The target is the copper chaperone PCu(A)C from Derxia.

Target sequence: MNRFRSLLAATLAAGLLAALPAARAQIRTHAPDPATGAGAAVSVEDAWVRATVPGQSATGAFLRITSPVPAKLVGVSSAIAASTDLHESVEEGGMKKMRPVAALDLPAGKTVSLAPGGWHVMFTGLKAPVTEGATVPLTLVIDDGKTRRNIEVNAQVRALTTPADGGHMQHQH

Starting minibinder: SEYEEFLRRVIAYIKDPEERAAAEKILEKYVREGKVKGEKPPTPEQEFSSGYLRDKARQKAKNQ

Backbone model:
Amino acid sequence: MNRFRSLLAATLAAGLLAALPAARAQIRTHAPDPATGAGAAVSVEDAWVRATVPGQSATGAFLRITSPVPAKLVGVSSAIAASTDLHESVEEGGMKKMRPVAALDLPAGKTVSLAPGGWHVMFTGLKAPVTEGATVPLTLVIDDGKTRRNIEVNAQVRALTTPADGGHMQHQH
Amino acid sequence: SEYEEFLRRVIAYIKDPEERAAAEKILEKYVREGKVKGEKPPTPEQEFSSGYLRDKARQKAKNQ
Repeated sequence: MNRFRSLLAATLAAGLLAALPAARAQIRTHAPDPATGAGAAVSVEDAWVRATVPGQSATGAFLRITSPVPAKLVGVSSAIAASTDLHESVEEGGMKKMRPVAALDLPAGKTVSLAPGGWHVMFTGLKAPVTEGATVPLTLVIDDGKTRRNIEVNAQVRALTTPADGGHMQHQH
Repeated sequence: SEYEEFLRRVIAYIKDPEERAAAEKILEKYVREGKVKGEKPPTPEQEFSSGYLRDKARQKAKNQ
């Protein structure tokens, strides 16, 4: 009669061994997928927006952008304004003038600067005042010749007034 | 004009008194030269370019 109980014990041991391999399989997910993390990242630095005064309905954004591959900045948008466009400032006859730009070339590995007096983002039909210390969500549309990607950026609103004391901390804790 | 009134609001938000005084002088020059005589509201380009007025005033305040 003891042979029957020995067969049942062997069956239970086999079942326990099958459970152990499944638990170890979860640990092997340590390595990141290289296809999702490799060399595709566009970087944006020093993104900022000029604060507005009461009654102002347009302002600009400025930033630095670097693409690891040849690409174009083909669009900009933000929920803060009715219209968001790329512009450049040019000097004609001693006066600054502006013209729309459909796209901005991003040579591989080179930082392209959008700065006052040059290329910039133009916000038109602002829905609310743009206040120092706030952030402005900005979407950049990048076309690398294969795909279009949206890059989300939080631009810092800079003061209307000069930073007279070179960045003294003014917030409450 | 509405453009001149807009520029006076921009200047009023300048906290540094030396920069504000320089911006006021720049605006007075624009008024004398007829550069702000337009009965129209400021265009989006003019509103954006008010930042250049403040940048210029800051530079003049540094150049004593």

The structures and binding effects described here, however plausible, are computed rather than measured.

## Round 1: E45D

With E45D, predicted binding falls far below that of the starting sequence, our initial working design. Glu45, on binder helix 3, lies against the target's Met98, whereas the aspartate variant cannot be placed reliably on the target. The charge is unchanged, so the loss of reach from one missing methylene is a likely cause.

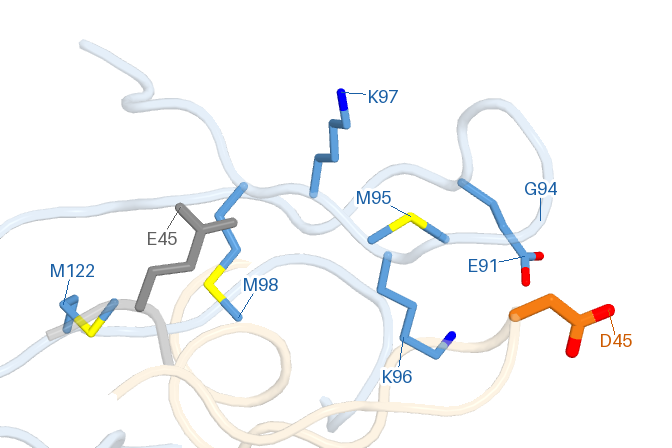
E45D overlaid on the earlier pose, with the old side chain gray, the new one orange and target residues, including Lys97, Met98 and Met122, blue. In every panel, a dashed line is a polar contact in that particular model; a bond that most other predictions lack is treated as absent in the text.

## Round 2: F6Y

Owing to F6Y, the modelled complex weakens greatly. Phe6, on binder helix 1, rests on the target's Val53 and Gln56, and with tyrosine no convincing binding mode emerges. Only a hydroxyl is added, which suggests there is either no room or no hydrogen-bond partner at the ring's tip.

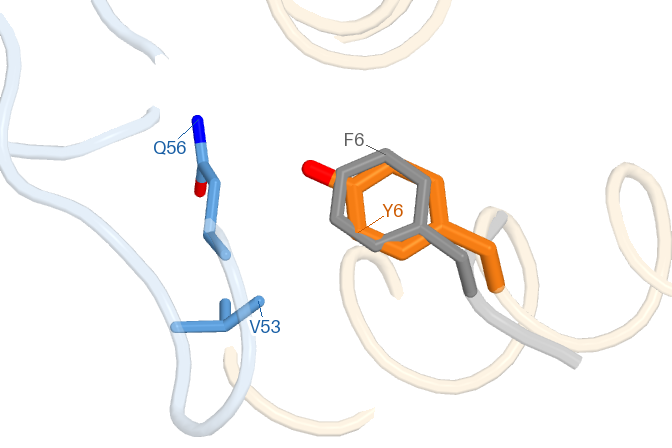
F6Y beside the target's Val53 and Gln56.

## Round 3: E45Q

Placed in the working design, E45Q shifts predicted binding sharply for the worse. The binder's Glu45 touches the target's Met98, but the glutamine variant's position on the target is uncertain. Glutamine keeps the length and drops the charge, so, taken with aspartate, it suggests that both matter.

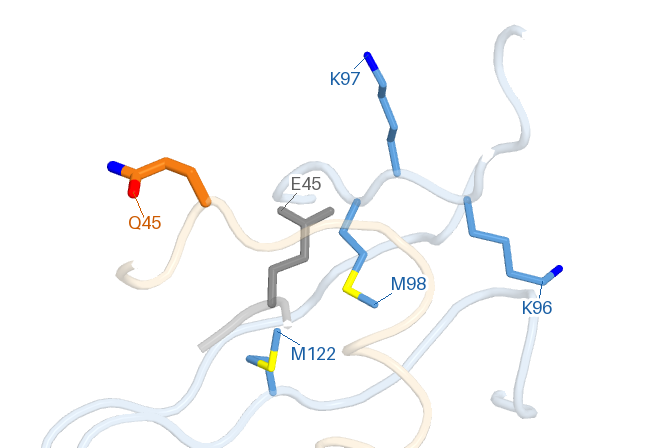
E45Q overlaid on the earlier pose, near the target's Lys96, Lys97, Met98 and Met122.

## Round 4: Y13V

Y13V yields what is predicted to be a much looser binder. Tyr13, on binder helix 1, covers the target's Val53 and Pro54, and the valine variant has no dependable pose. A short, branched side chain probably cannot span the surface the ring covers, and it is also less suited to a helix.

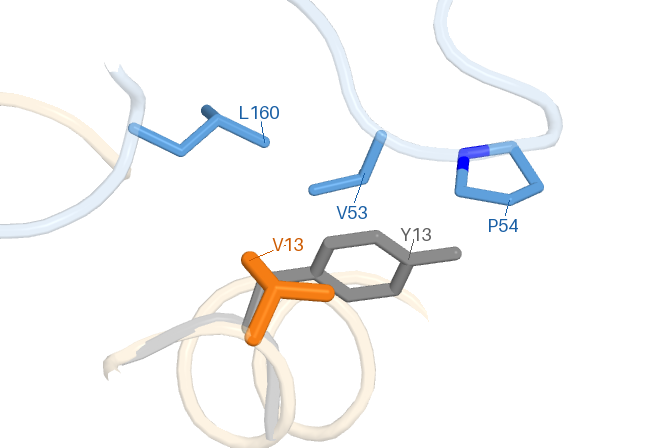
Y13V overlaid on the earlier pose, with the target's Val53, Pro54 and Leu160.

## Round 5: P44I

P44I weakens the expected affinity. Pro44, on binder helix 3, sits against the target's Thr124, while the isoleucine variant docks too uncertainly for its contacts to be read. Proline's compact ring and restricted backbone may supply a fit that a larger hydrophobic residue does not.

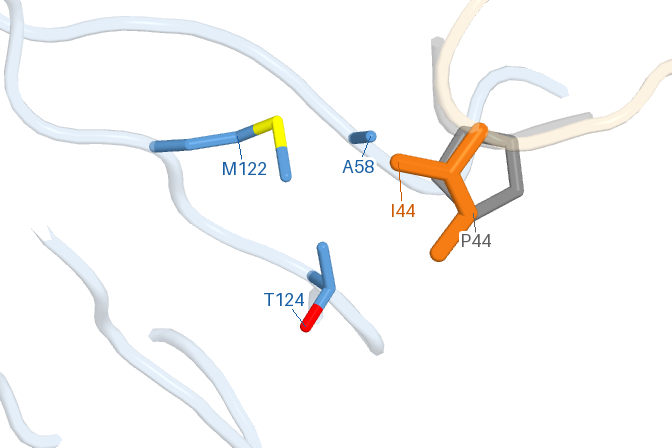
P44I with the target's Ala58, Met122 and Thr124.

## Round 6: E47S

In the modelled complex, the E47S variant binds far less favorably than the working design. The binder's Glu47 lies along the target's Gln56 and hydrogen-bonds to the Ser57 side chain and the backbone of Ser57 and Ala58. The replacement leaves no well-defined pose, presumably because serine is too short to reach that network.

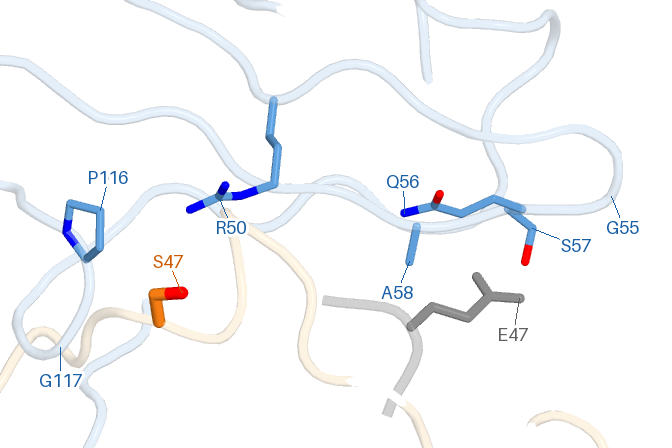
E47S overlaid on the earlier pose, with target residues including Gln56, Ser57 and Ala58.

## Round 7: I14A

I14A is a large predicted step back from the working design. Ile14, in a binder loop, only grazes the target's Thr161, yet the alanine variant cannot be placed with confidence. So slight a contact does not explain the loss; isoleucine may instead support the binder's own fold.

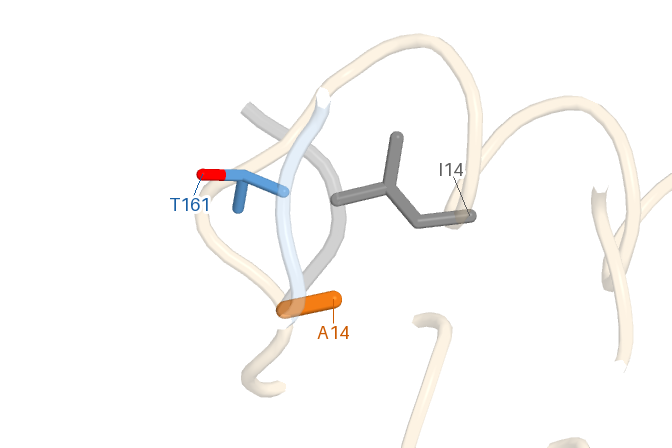
I14A overlaid on the earlier pose, near the target's Thr161.

## Round 8: I14V

With I14V, the computed complex again becomes much weaker. The binder's Ile14 has only its glancing contact with the target's Thr161, and valine gives no reliable pose. The interface offers no explanation, though sensitivity to a single carbon would fit snug packing within the binder.

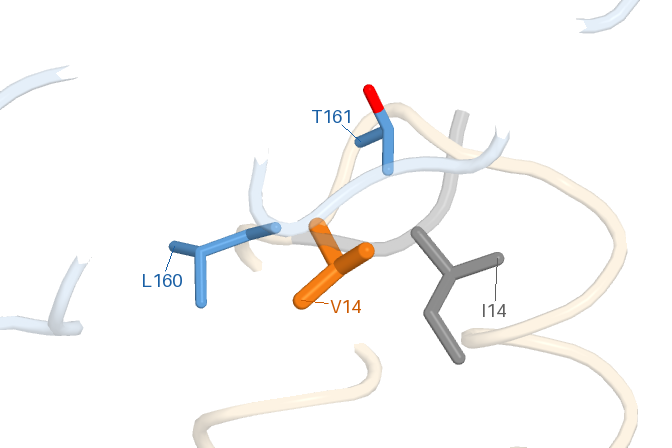
I14V overlaid on the earlier pose, near the target's Leu160 and Thr161.

## Round 9: Y52P

Introducing Y52P moves predicted binding strongly in the unfavorable direction. The binder's Tyr52 contacts the target's Lys96, Met98, Pro116 and Gly117, and hydrogen-bonds to Ser89 and the Gly117 backbone. With proline, no trustworthy arrangement is found. The replacement removes the ring and probably distorts helix 3, and the two effects cannot be separated here.

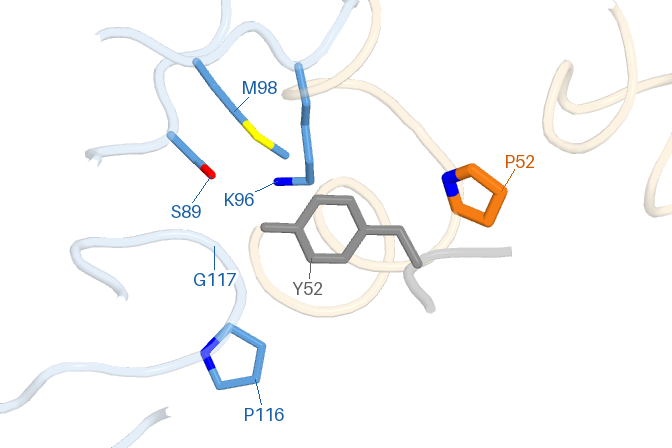
Y52P overlaid on the earlier pose, with the target's Ser89, Lys96, Met98, Pro116 and Gly117.

## Round 10: R54L

Applied to this binder, R54L gives tighter predicted binding. Arg54, on binder helix 3, touches the target's Leu160 and hydrogen-bonds to its backbone, but also puts a positive charge close to the target's Arg50. Leucine keeps the packing and gives up the hydrogen bond, and relief of the repulsion plausibly outweighs that loss.

The interface also adjusts elsewhere. The binder's Val10 and Arg58 gain contacts with the target's Leu160 and Pro163, respectively. The binder's Phe48 leaves the target's Thr59, and binder Tyr52 loses its packing against Pro116 and its hydrogen bond to Gly117 of the target. R54L is carried forward in the working design.

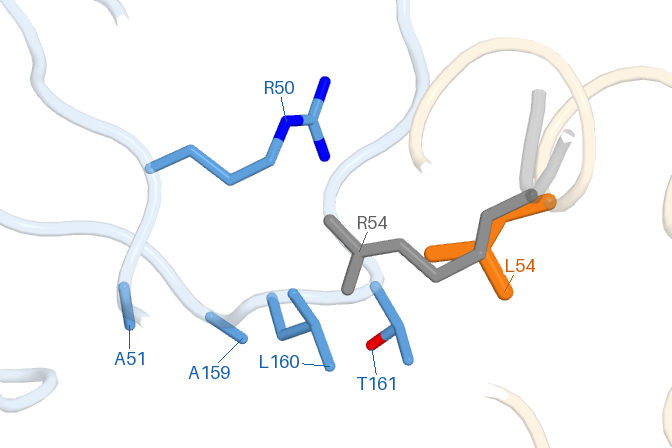
R54L with target residues including Arg50, Leu160 and Thr161.

## Round 11: V10Y

V10Y marks a steep decline in predicted binding from the new working design. The binder's Val10 touches both Val53 and Leu160 of the target. Tyrosine keeps Leu160 and hydrogen-bonds to its backbone but loses Val53, while the binder's Glu47 gains packing against the target's Ser57. A compact nonpolar bridge between the two target loops seems worth more than these additions.

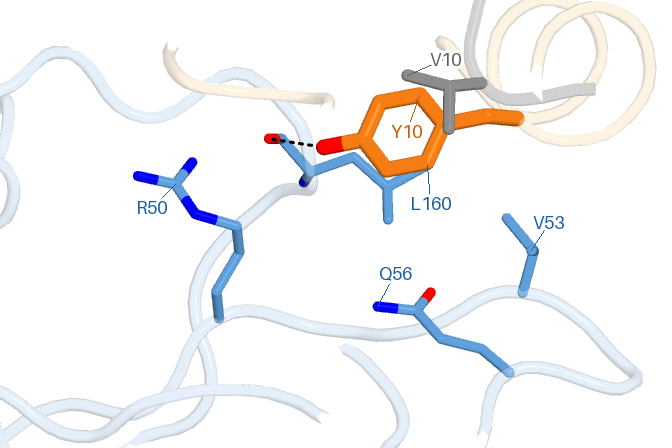
V10Y with the target's Arg50, Val53, Gln56 and Leu160.

## Round 12: R9L

As a result of R9L, the complex is predicted to weaken severely. In the working design, Arg9 leans on the target's Val53 and hydrogen-bonds to the backbone of its Pro54; the leucine variant has no settled pose. Leucine's side chain cannot donate that bond, which may help position helix 1.

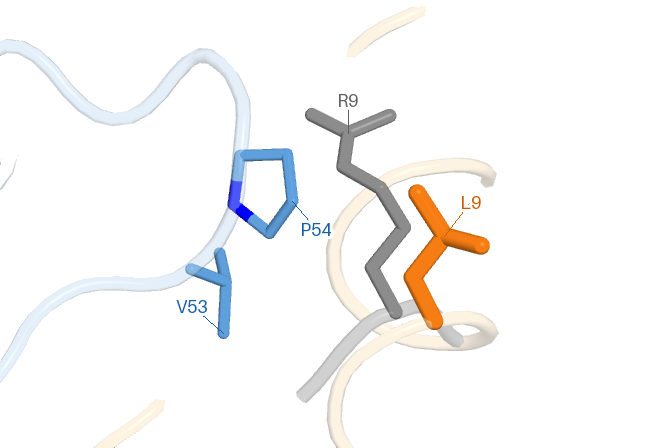
R9L overlaid on the earlier pose, beside the target's Val53 and Pro54.

## Round 13: E45I

In the working design, E45I shifts computed binding unfavorably. The binder's Glu45 now hydrogen-bonds to the backbone of the target's Met98 as well as lying against that residue. Isoleucine keeps the packing and adds the target's Met122, but the extra nonpolar contact apparently does not repay the lost hydrogen bond.

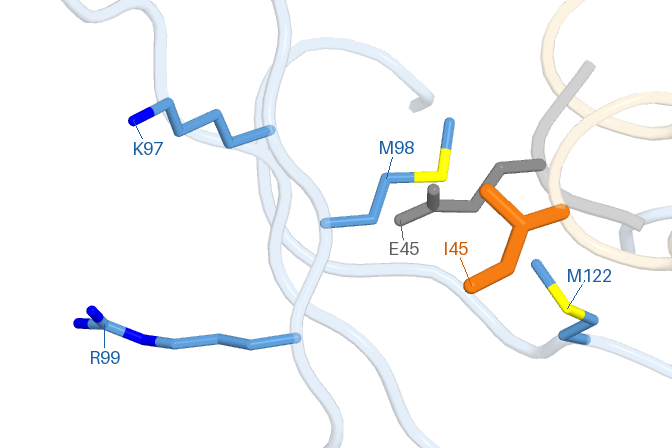
E45I with the target's Lys97, Met98, Arg99 and Met122.

## Round 14: E45L

E45L produces a far looser binder in the prediction. Leucine still meets the target's Met98, but has neither glutamate's hydrogen bond nor isoleucine's contact with the target's Met122, which may explain the larger drop. Together, the replacements at binder position 45 point to a need for a carboxylate at glutamate's reach.

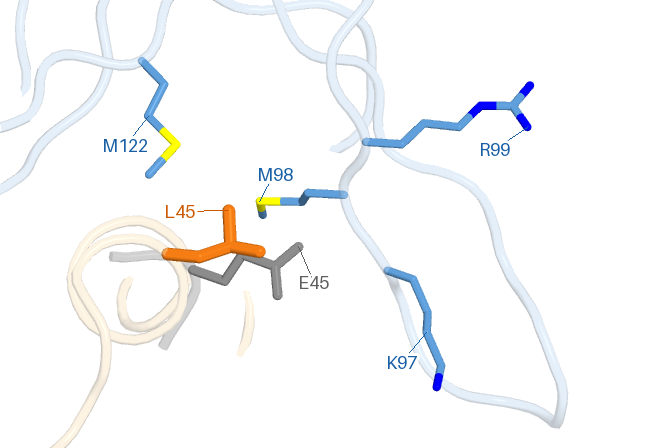
E45L with the target's Lys97, Met98, Arg99 and Met122.

## Round 15: Y52F

Y52F improves the predicted affinity. In the working design, Tyr52 merely brushes the target's Lys96, whereas phenylalanine settles against Lys96, Pro116 and Gly117. With the hydroxyl no longer bonding to the target, removing it probably lets the ring seat more closely. That need not hold in the starting design, where tyrosine does form hydrogen bonds. Y52F joins R54L in the working design.

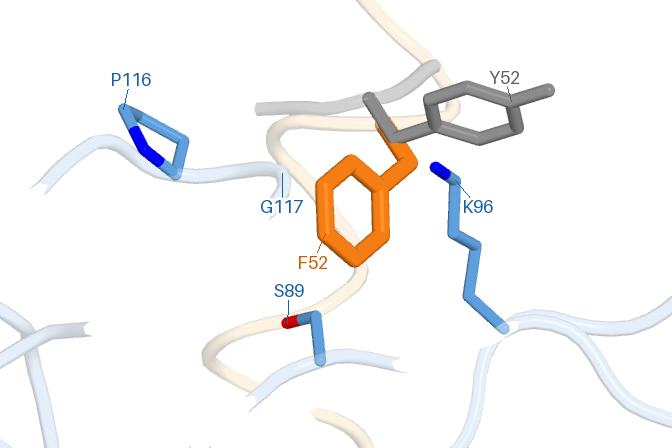
Y52F with the target's Ser89, Lys96, Pro116 and Gly117.

## Round 16: E47Q

As modelled, the E47Q variant binds about as favorably as the working design. Glutamine preserves the contact with the target's Gln56 and the hydrogen bonds to Ser57 and Ala58, and adds packing against Ala58. Set beside the serine result, this suggests that reach and hydrogen bonding matter here more than charge. The working design keeps Glu47.

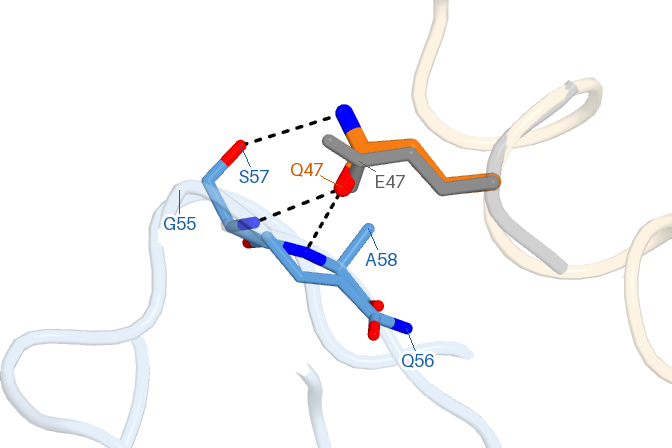
E47Q with the target's Gly55, Gln56, Ser57 and Ala58.

## Round 17: K29R

K29R brings essentially no predicted change from the working design. At this position on binder helix 2, neither lysine nor arginine makes a persistent contact with the target, and the charge is conserved, so there is probably little to disturb. The binder retains Lys29.

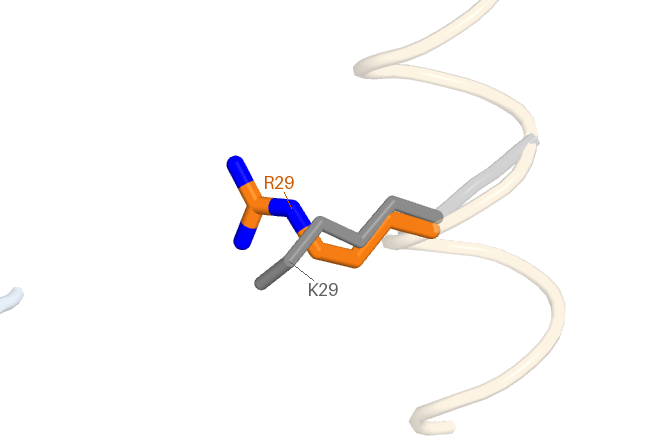
K29R, with no target residue near enough to be drawn.

## Round 18: V10T

Owing to V10T, the modelled complex becomes far weaker. The binder's Val10 fits against the target's Val53 and Leu160, while threonine only skims them. The two side chains are similar in shape, so the likely problem is a polar hydroxyl in place of a methyl between hydrophobic partners. Valine stays.

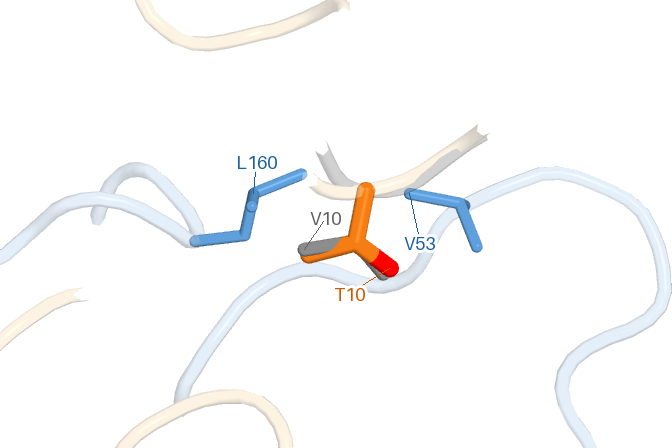
V10T with the target's Val53 and Leu160.

## The resulting design

The best design overall carries R54L+Y52F. It is predicted to bind far better than the start, with a confidently modelled interface.

Final sequence: SEYEEFLRRVIAYIKDPEERAAAEKILEKYVREGKVKGEKPPTPEQEFSSGFLLDKARQKAKNQ

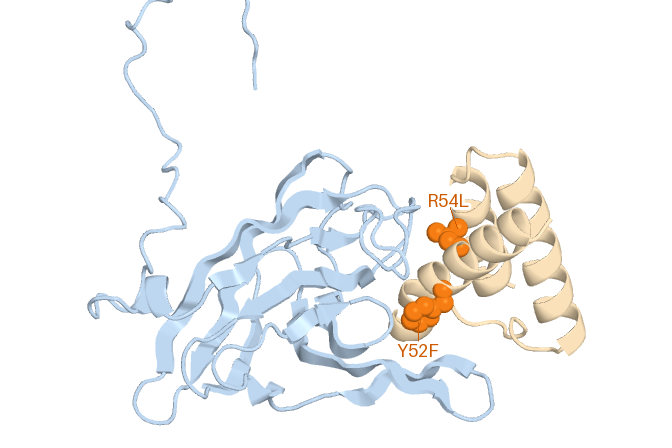
The whole final complex, with the target pale blue, the binder pale orange and the R54L+Y52F side chains as orange spheres.

## What the target wants from a binder

On binder helix 1, the predictions favor a largely nonpolar face against the target's Val53, Pro54, Gln56 and Leu160. That means phenylalanine at 6, a compact valine at 10 and the tyrosine ring at 13, with the binder's Arg9 reaching the target's backbone at Pro54. Isoleucine is preferred at 14, perhaps for the binder's fold.

On binder helix 3, they favor proline at 44, glutamate at 45 for the target's Met98, and glutamate or glutamine at 47 for the target's Ser57 and Ala58. The binder's Phe48 lies across the target's strands at Gly60, Phe62, Met98, His120 and Met122 and looks central, although no replacement tests it. Leucine at 54 suits the target's Leu160, and alongside it phenylalanine at 52 suits the target's Lys96, Pro116 and Gly117. The binder's Asp55 and Arg58, also untested, meet the target's loop from Thr161 to Ala164.

The predictions argue against a positive charge beside the target's Arg50, shorter side chains at binder positions 13, 14, 45 and 47, hydroxyls at 6 and 10, and proline at 52. They also disfavor trading the hydrogen-bonding side chains at 9 and 45 for purely hydrophobic ones.